Fitting a helical minibinder to a DUF3298 protein

The starting design is a 65-residue minibinder that lays two helices against its target, a bacterial DUF3298 domain-containing protein.

Target sequence: MKKALLLSAAALLLAVSCNRRPVRPAFGTVSVDTLLGDSGAGCRIEYRFATILNAAESPALQAVEQANIRYFFQTGEQTGSVREAIAAAVREIDTIYTADIRPTQSYEISVEAEGSVQDSLLTYVITRSSYTGGAHGIYETEYHTYSLAKGYEITTADLFTEEQAERLDELILRKLCRQYGARNEEELAAQGFFPEQIGATENFRIAPEGIVFCYNPYDIGCYALGAVEVTVSREELDER

Starting binder: MSEVASEFALLIFLMRRQLRSLRERLERYENRGNSLSARRVEKRIAFQERKMSIEMKEMAAARER

The two are predicted to dock like this:
């Protein structure tokens, strides 16, 4: 199923674009590491944006670059370069930080990204961490997959038939029970899961073994549970 | 503005920005007719709104001590 699922998704995308060789991305890094405030308590900002150096050569790659900027900076409409987006993000944080009552502890905001290509798909991974005065830090990993040829984002609706999608949430629950040695939802809840939140997510990556659904702390369980992953193959959904 | 709201302004800003990003993602799914992904993101938004409310309550309680 993993090869068939990936081949089916890739074959569909390739069939739509078989007469157009997609421009392959050349990835680079645009980064900032700066400290707001003095050398004592301050706010450190680290951005490492994975940019597509040759985005101008393809409307599809331009669309991916703009989508990556929107996700990376968690902003709406974007017009401009990555460097302009970084500068605007730093300025916004600086404005809020300088208007705030100076904290007695160091703050930290870090967003990093990495891009890769497998077959006809571009995967973009964003890792976020921050310590800005809460009970504990915030930490997340975020995945986005794009058609290399067309530049639009791939969703679970592109990967699974409607019939498979109907069974997906239950399969994920069963796999979590196996992974954590739980007989049922009540035993998962006893380990810190929120069973009512369990189900498929658009936060996934495509791997040789299948579709890996990724859950950040608090997504489907308490913070102490940490990040959770569940791999689903197409063959598992067809077994009933 | 209360000392709690001023002291945690950056944390609140980051959480609100995350919610805005999710709402814009929901809008894109809706505009494309992707009702399955839209429902999944709606569920995520509702959960994040509840989490933010809890965090803000905890910040207020910590200041009272």
């Amino acid at each position: 199923m993993k090869k068939a699922l990936l081949l089916s998704a890739a074959a569909l995308l390739l069939a739509v674009s078989c007469n157009r060789r997609p421009v392959r991305p050349a990835f680079g890094t645009v980064s900032v590491d700066t400290l707001l405030g003095d050398s004592g308590a301050g706010c450190r900002i680290e951005y490492r944006f994975a940019t597509i150096l040759n985005a101008a050569e393809s409307p599809a790659l331009q669309a991916v670059e703009q989508a990556n900027i929107r996700y990376f900076f968690q902003t709406g409409e974007q017009t401009g370069s990555v460097r302009e987006a970084i500068a605007a993000a730093v300025r916004e944080i600086d404005t809020i930080y300088t208007a705030d009552i100076r904290p007695t502890q160091s703050y930290e905001i870090s967003v990093e990204a990495e891009g890769s290509v497998q077959d006809s798909l571009l995967t973009y991974v964003i890792t976020r961490s921050s310590y800005t005065g809460g009970a504990h830090g915030i930490y997340e990993t975020e995945y986005h997959t794009y058609s290399l040829a067309k530049g639009y984002e791939i969703t679970t609706a592109d990967l699974f038939t409607e019939e498979q999608a109907e069974r997906l949430d239950e399969l994920i629950l069963r796999k979590l029970c196996r992974q954590y040695g739980a007989r049922n939802e009540e035993e998962l809840a006893a380990q810190g899961f929120f069973p009512e939140q369990i189900g498929a997510t658009e936060n996934f990556r495509i791997a040789p073994e299948g579709i890996v659904f990724c859950y950040n702390p608090y997504d489907i369980g308490c913070y102490a549970l940490g990040a959770v992953e569940v791999t689903v193959s197409r063959e598992e959904l067809d077994e009933r | 503005m209360s000392e709690v709201a001023s002291e945690f302004a950056l944390l609140i800003f980051l959480m609100r920005r995350q919610l805005r990003s999710l709402r814009e993602r929901l809008e894109r799914y809706e505009n494309r007719g992707n009702s399955l992904s839209a429902r999944r993101v709606e569920k995520r938004i509702a959960f994040q709104e509840r989490k933010m409310s809890i965090e803000m309550k905890e910040m207020a309680a910590a200041r009272e001590r």

On the binder's first helix, Leu10 sits among target Ile93, Ile96, Ile109 and Thr132, while Arg25 pairs with target Glu153. On the second, Ser37 and Arg40 engage target Glu202, and Phe47 rests against target Tyr218. Residues numbered above 65 always belong to the target, and all mutations are in the binder.

Every structure and outcome here comes from computation, not from an assay. Each mutant is compared with the baseline, the best design so far.

Problem. Would tyrosine in place of Leu14 and histidine in place of Phe47 disrupt predicted binding?

Solution. No, modelled binding looks undisturbed, and the baseline stays. Tyr14 still meets target Ile109. His47 keeps the old ring's contacts with Phe194, Gln197 and Tyr218, adding a hydrogen bond to the Tyr218 backbone for no net gain.

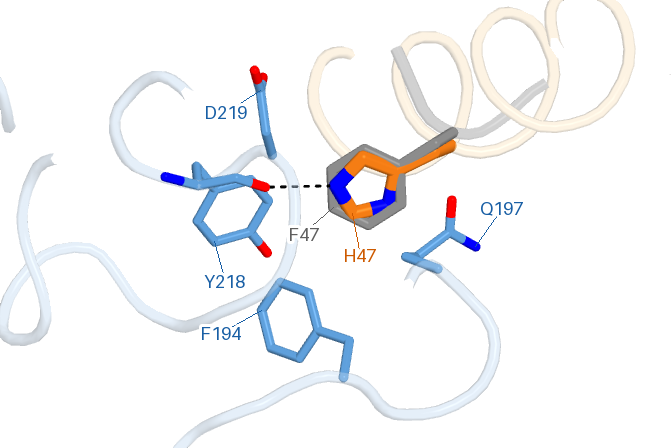
Histidine in place of Phe47 near target Phe194, Gln197 and Tyr218, with the old side chain gray, the new one orange and target residues blue. Throughout, dashed lines are the polar contacts of just the one model drawn; the discussion ignores those that don't recur across predictions.

Problem. Does the mutant with alanine in place of Ser6 and lysine in place of Glu55 retain less predicted affinity than the baseline?

Solution. No, it is predicted to retain about the same, and is set aside. Position 6 trades target Ile101 for Asp100. Neither residue at 55 steadily touches the target here, which may explain why reversing the charge is tolerated.

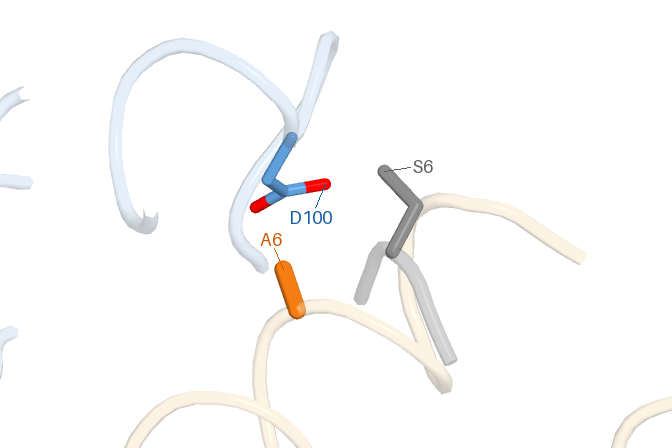
Alanine in place of Ser6 near target Asp100, with the old binder laid onto the new pose.

Problem. How do glutamine in place of Arg17 and arginine in place of Lys51 affect computed affinity?

Solution. There is no discernible effect on computed affinity, so the baseline stands. Position 17 still lies against target Gln74 and position 51 against Tyr218, suggesting that 17 can do without a charge.

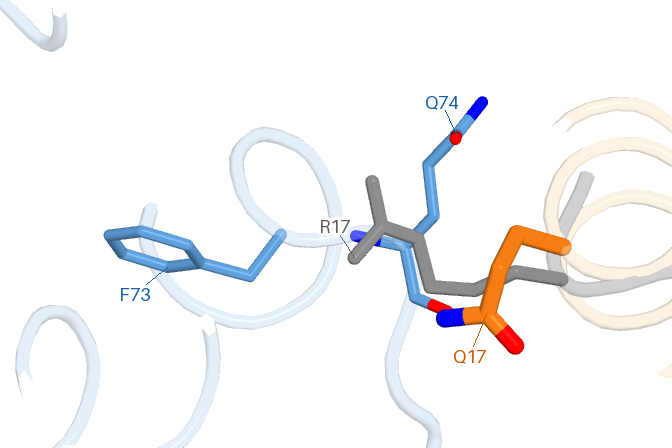
Glutamine in place of Arg17, with target Phe73 and Gln74.

Problem. Would histidine in place of Leu11 and alanine in place of Ser21 compromise the binder's modelled hold?

Solution. Unlikely; the hold is expected to stay about the same, and neither mutation is kept. Leu11 only grazes the target, whereas His11 hydrogen-bonds to Thr132 and meets Gly134. Ala21 preserves the Gln74 contact. Added contacts need not improve a design.

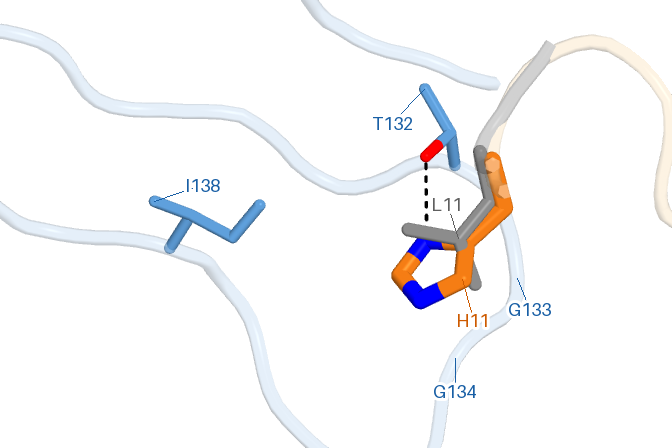
Histidine in place of Leu11, with target Thr132, Gly133, Gly134 and Ile138.

Problem. Would lysine in place of Arg17 and arginine in place of Glu24 disrupt predicted binding?

Solution. No, predicted binding is much the same, and the baseline remains. Lys17 stays beside target Gln74 and bonds to the Phe73 backbone. Position 24 moves its backbone hydrogen bond from Gly76 to Gln74. Backbone offers both donors and acceptors, which may let either charge fit.

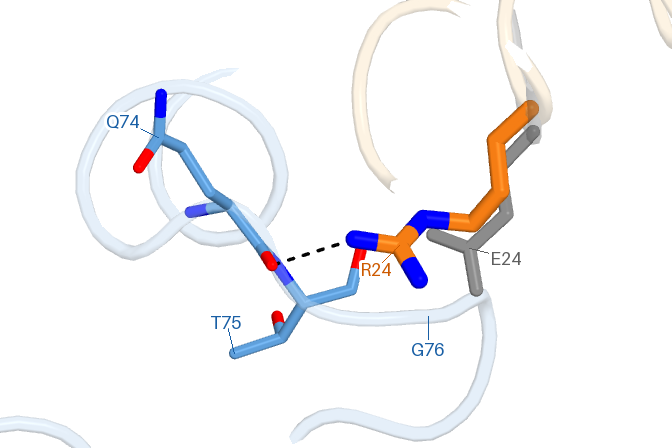
Arginine in place of Glu24, with target Gln74, Thr75 and Gly76.

Problem. Does the mutant with asparagine in place of Arg17, histidine in place of Ser21 and methionine in place of Asn34 retain less predicted affinity?

Solution. Yes, it is predicted to retain less, and is dropped. The short Asn17 scarcely reaches target Gln74, and Met34, in the binder's loop, touches Thr155 without the former hydrogen bond. These losses may outweigh His21's new bond to Glu142, though no mutation is isolated.

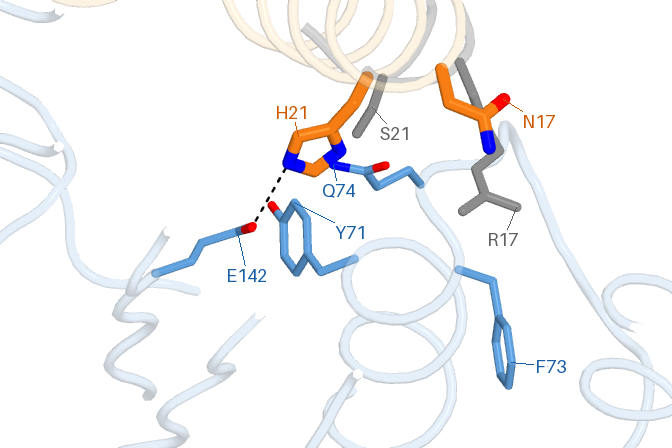
Histidine in place of Ser21 and asparagine in place of Arg17, with target Tyr71, Phe73, Gln74 and Glu142.

Problem. How do histidine in place of Phe8, aspartate in place of Ser37 and glutamate in place of Lys43 affect computed affinity?

Solution. Computed affinity decreases sharply, and the mutant is discarded. The pose shifts, position 8 loses target Gly133, and position 43 bonds to Gln197 instead of the Glu196 backbone. Asp37 finds hydrogen bonds but brings a negative charge close to Glu202, serine's former partner. Repulsion plausibly contributes.

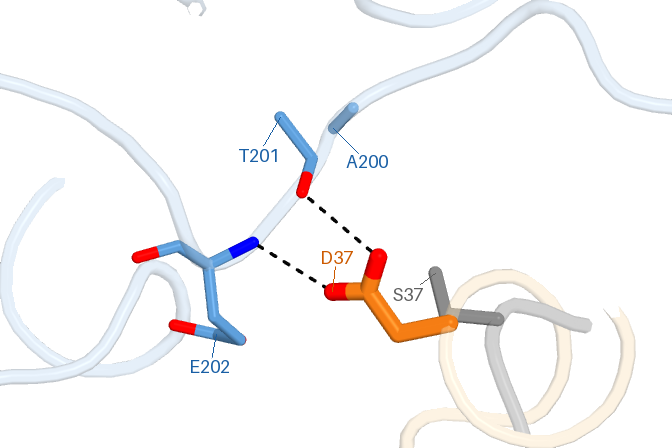
Aspartate in place of Ser37 near target Thr201 and Glu202, with the old binder laid onto the new pose.

Problem. Would lysine in place of Phe8, isoleucine in place of Phe13 and phenylalanine in place of Arg40 compromise the modelled hold?

Solution. Yes, the hold is expected to weaken, so the baseline stays. Phe40 lies against the target but cannot reproduce arginine's salt bridges to Asp169 and Glu202 or its hydrogen bond to Thr156. That seems costly, although Lys8 also loses Gly133 and Ile13 loses Glu92.

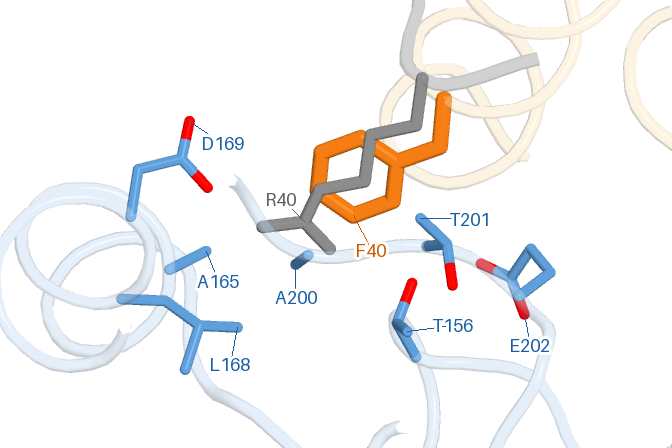
Phenylalanine in place of Arg40, with target Thr156, Asp169, Ala200 and Glu202.

Problem. Would valine in place of Leu14 and alanine in place of Glu24 disrupt predicted binding?

Solution. No, binding looks undisturbed in the model, and the baseline is unchanged. The smaller Val14 no longer reaches target Ile109, and Ala24 touches Gly76 without a hydrogen bond. Neither lost interaction appears essential.

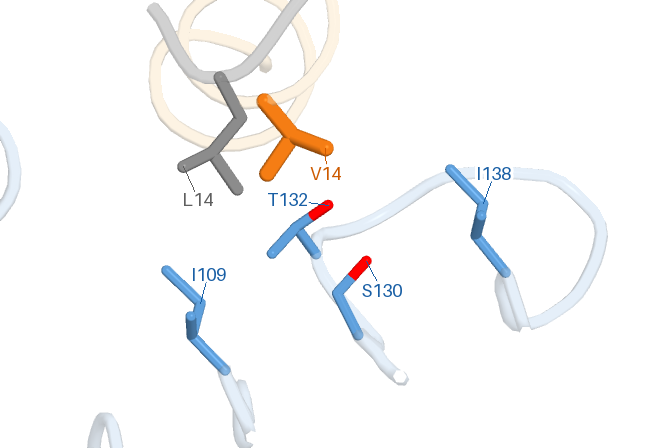
Valine in place of Leu14, with target Ile109, Ser130, Thr132 and Ile138.

Problem. Does the mutant with tyrosine in place of Phe13 and glycine in place of Phe47 retain less predicted affinity?

Solution. No, it is predicted to hold more, and becomes the baseline. Tyr13 keeps the ring against target Glu92 and Ile96 while adding a hydrogen bond to Glu92, a natural partner for its hydroxyl. Gly47 gives up most of phenylalanine's contact, but binder Arg50 now meets Phe194 and binder Gln48 bonds to Asp219. Either mutation, or both, could supply the gain.

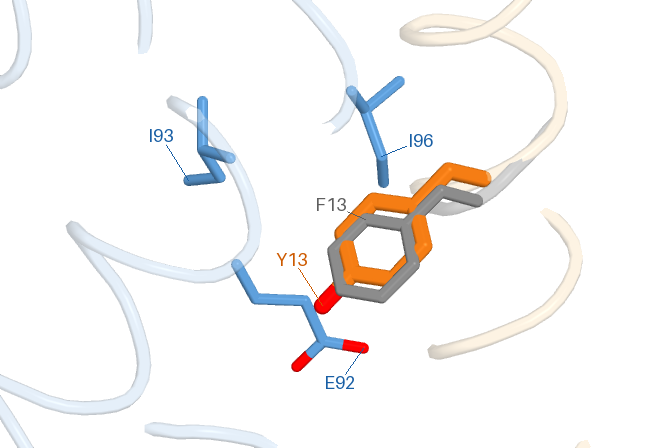
Tyrosine in place of Phe13, with target Glu92, Ile93 and Ile96.

Problem. How do valine in place of Leu10 and isoleucine in place of Tyr29 affect computed affinity?

Solution. No discernible effect is predicted, and neither is carried forward. Val10 leaves the target's isoleucines but keeps Thr132 and finds Tyr97 and Tyr107, perhaps an even exchange of nonpolar contact. Ile29 loses Thr155, as does binder Asn34's hydrogen bond, without evident cost.

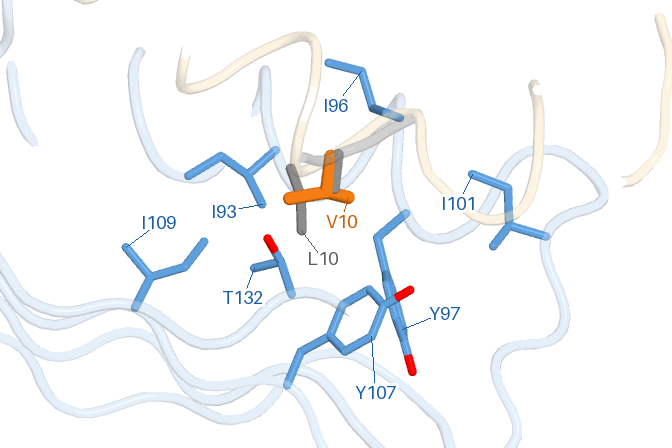
Valine in place of Leu10, with target Ile93, Ile96, Tyr97, Tyr107, Ile109 and Thr132.

Problem. Would valine in place of Ile12, phenylalanine in place of Met15 and methionine in place of Arg44 compromise the modelled hold?

Solution. Unlikely; the hold is predicted to tighten, and all three join the baseline. Phe15 reaches target Ile138, where methionine had no lasting contact. Met44 gives up salt bridges to Glu140 and Asp219 and lies against Glu202, while position 12 stays off the interface. Added nonpolar contact may help, but the credit cannot be divided.

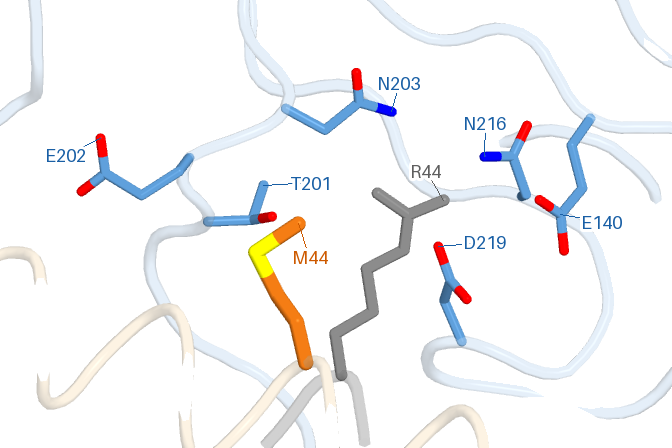
Methionine in place of Arg44, with target Glu140, Glu202 and Asp219.

Problem. Would lysine in place of Arg17 and glutamate in place of Ala62 disrupt predicted binding?

Solution. No, modelled binding is about the same, and the baseline stands. Lys17 keeps target Gln74 but lacks the bond arginine now makes to the Phe73 backbone. Glu62 newly touches Gly134 and Ala135, with no net benefit.

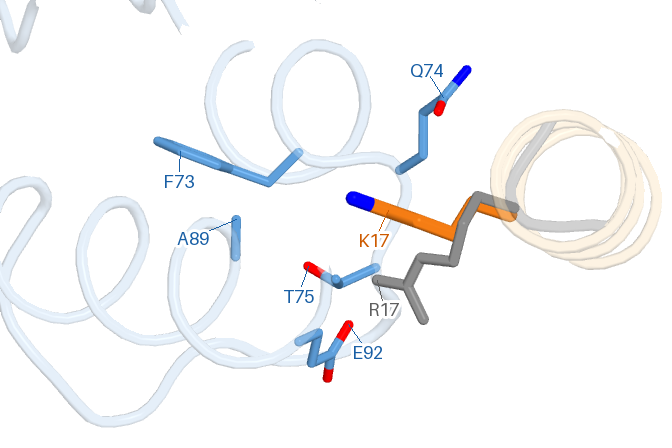
Lysine in place of Arg17, with target Phe73, Gln74 and Glu92.

Problem. Does the mutant with phenylalanine in place of Leu10, valine in place of Arg50 and glutamine in place of Lys51 retain less predicted affinity?

Solution. Yes, it retains less in the prediction, and is dropped. Phe10 keeps leucine's neighbours and also reaches target Cys43. Val50, however, loses Gln197 and the hydrogen bonds to the Tyr218 and Asp219 backbone, while Gln51 loses the Glu140 salt bridge. Those losses offer a likely explanation, though the larger ring cannot be cleared.

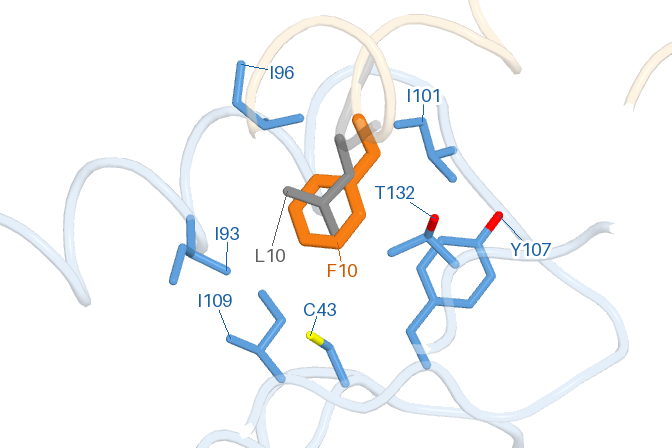
Phenylalanine in place of Leu10, with target Cys43, Ile93, Ile96, Tyr107 and Ile109.

Problem. How do threonine in place of Asn34 and lysine in place of Ser37 affect computed affinity?

Solution. Computed affinity decreases, and neither is kept. In the baseline, Ser37 hydrogen-bonds to target Thr155, Thr156, Glu202 and the Ala157 backbone. Lys37 merely leans on Thr155, and Thr34 loses asparagine's bond to that residue. Since mutants with either charge at 37 fare worse, a small neutral side chain probably suits it.

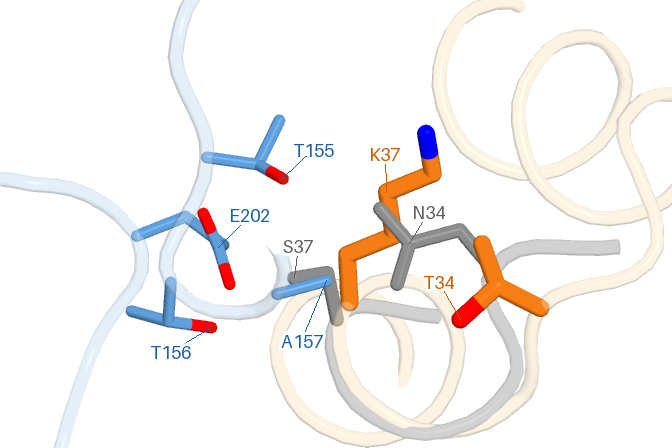
Lysine in place of Ser37 and threonine in place of Asn34, with target Thr155, Thr156, Ala157 and Glu202.

Problem. Would isoleucine in place of Leu14, phenylalanine in place of Arg25 and lysine in place of Val41 compromise the modelled hold?

Solution. Yes, a much weaker hold is predicted, and the mutant is discarded. Ile14 keeps target Ile109, and Lys41 finds no stable partner. Phe25 remains at the interface but forfeits the Glu153 salt bridge and hydrogen bonds to Tyr71 and the Glu202 backbone. Binder Asn34 and Ser37 also lose their bonds to Thr155, suggesting wider damage to this polar network.

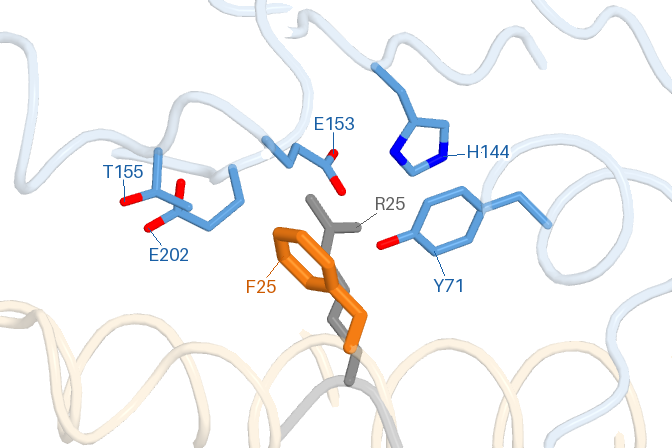
Phenylalanine in place of Arg25, with target Tyr71, Glu153, Thr155 and Glu202.

The best design carries valine in place of Ile12, tyrosine in place of Phe13, phenylalanine in place of Met15, methionine in place of Arg44 and glycine in place of Phe47. It is predicted to bind far better than the start, with a confidently modelled interface.

Final binder: MSEVASEFALLVYLFRRQLRSLRERLERYENRGNSLSARRVEKMIAGQERKMSIEMKEMAAARER

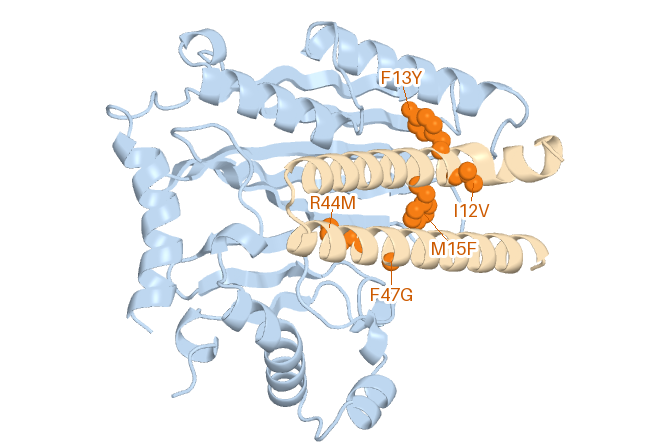
The final complex, with the target pale blue, the binder pale orange and side chains that differ from the start as orange spheres.

The predictions favor a polar network around target Glu153, Thr155, Asp169 and Glu202, served by arginines at binder positions 25 and 40, a small serine at 37 and possibly asparagine at 34. They also favor long, basic side chains at 50 and 51, facing target Tyr218, Asp219 and Glu140. On the first helix, the preferred pattern is an aliphatic residue at 10, tyrosine at 13 beside Glu92 and phenylalanine at 15 against Ile138. Positions 14, 24 and 47 appear permissive, 17 accepts long polar residues, and 44 needs no salt bridge.

The predictions argue against phenylalanine at 25 or 40, either charge at 37, and removing the basic residues at 50 and 51 together. Because every mutant combines mutations, each of these preferences remains an inference.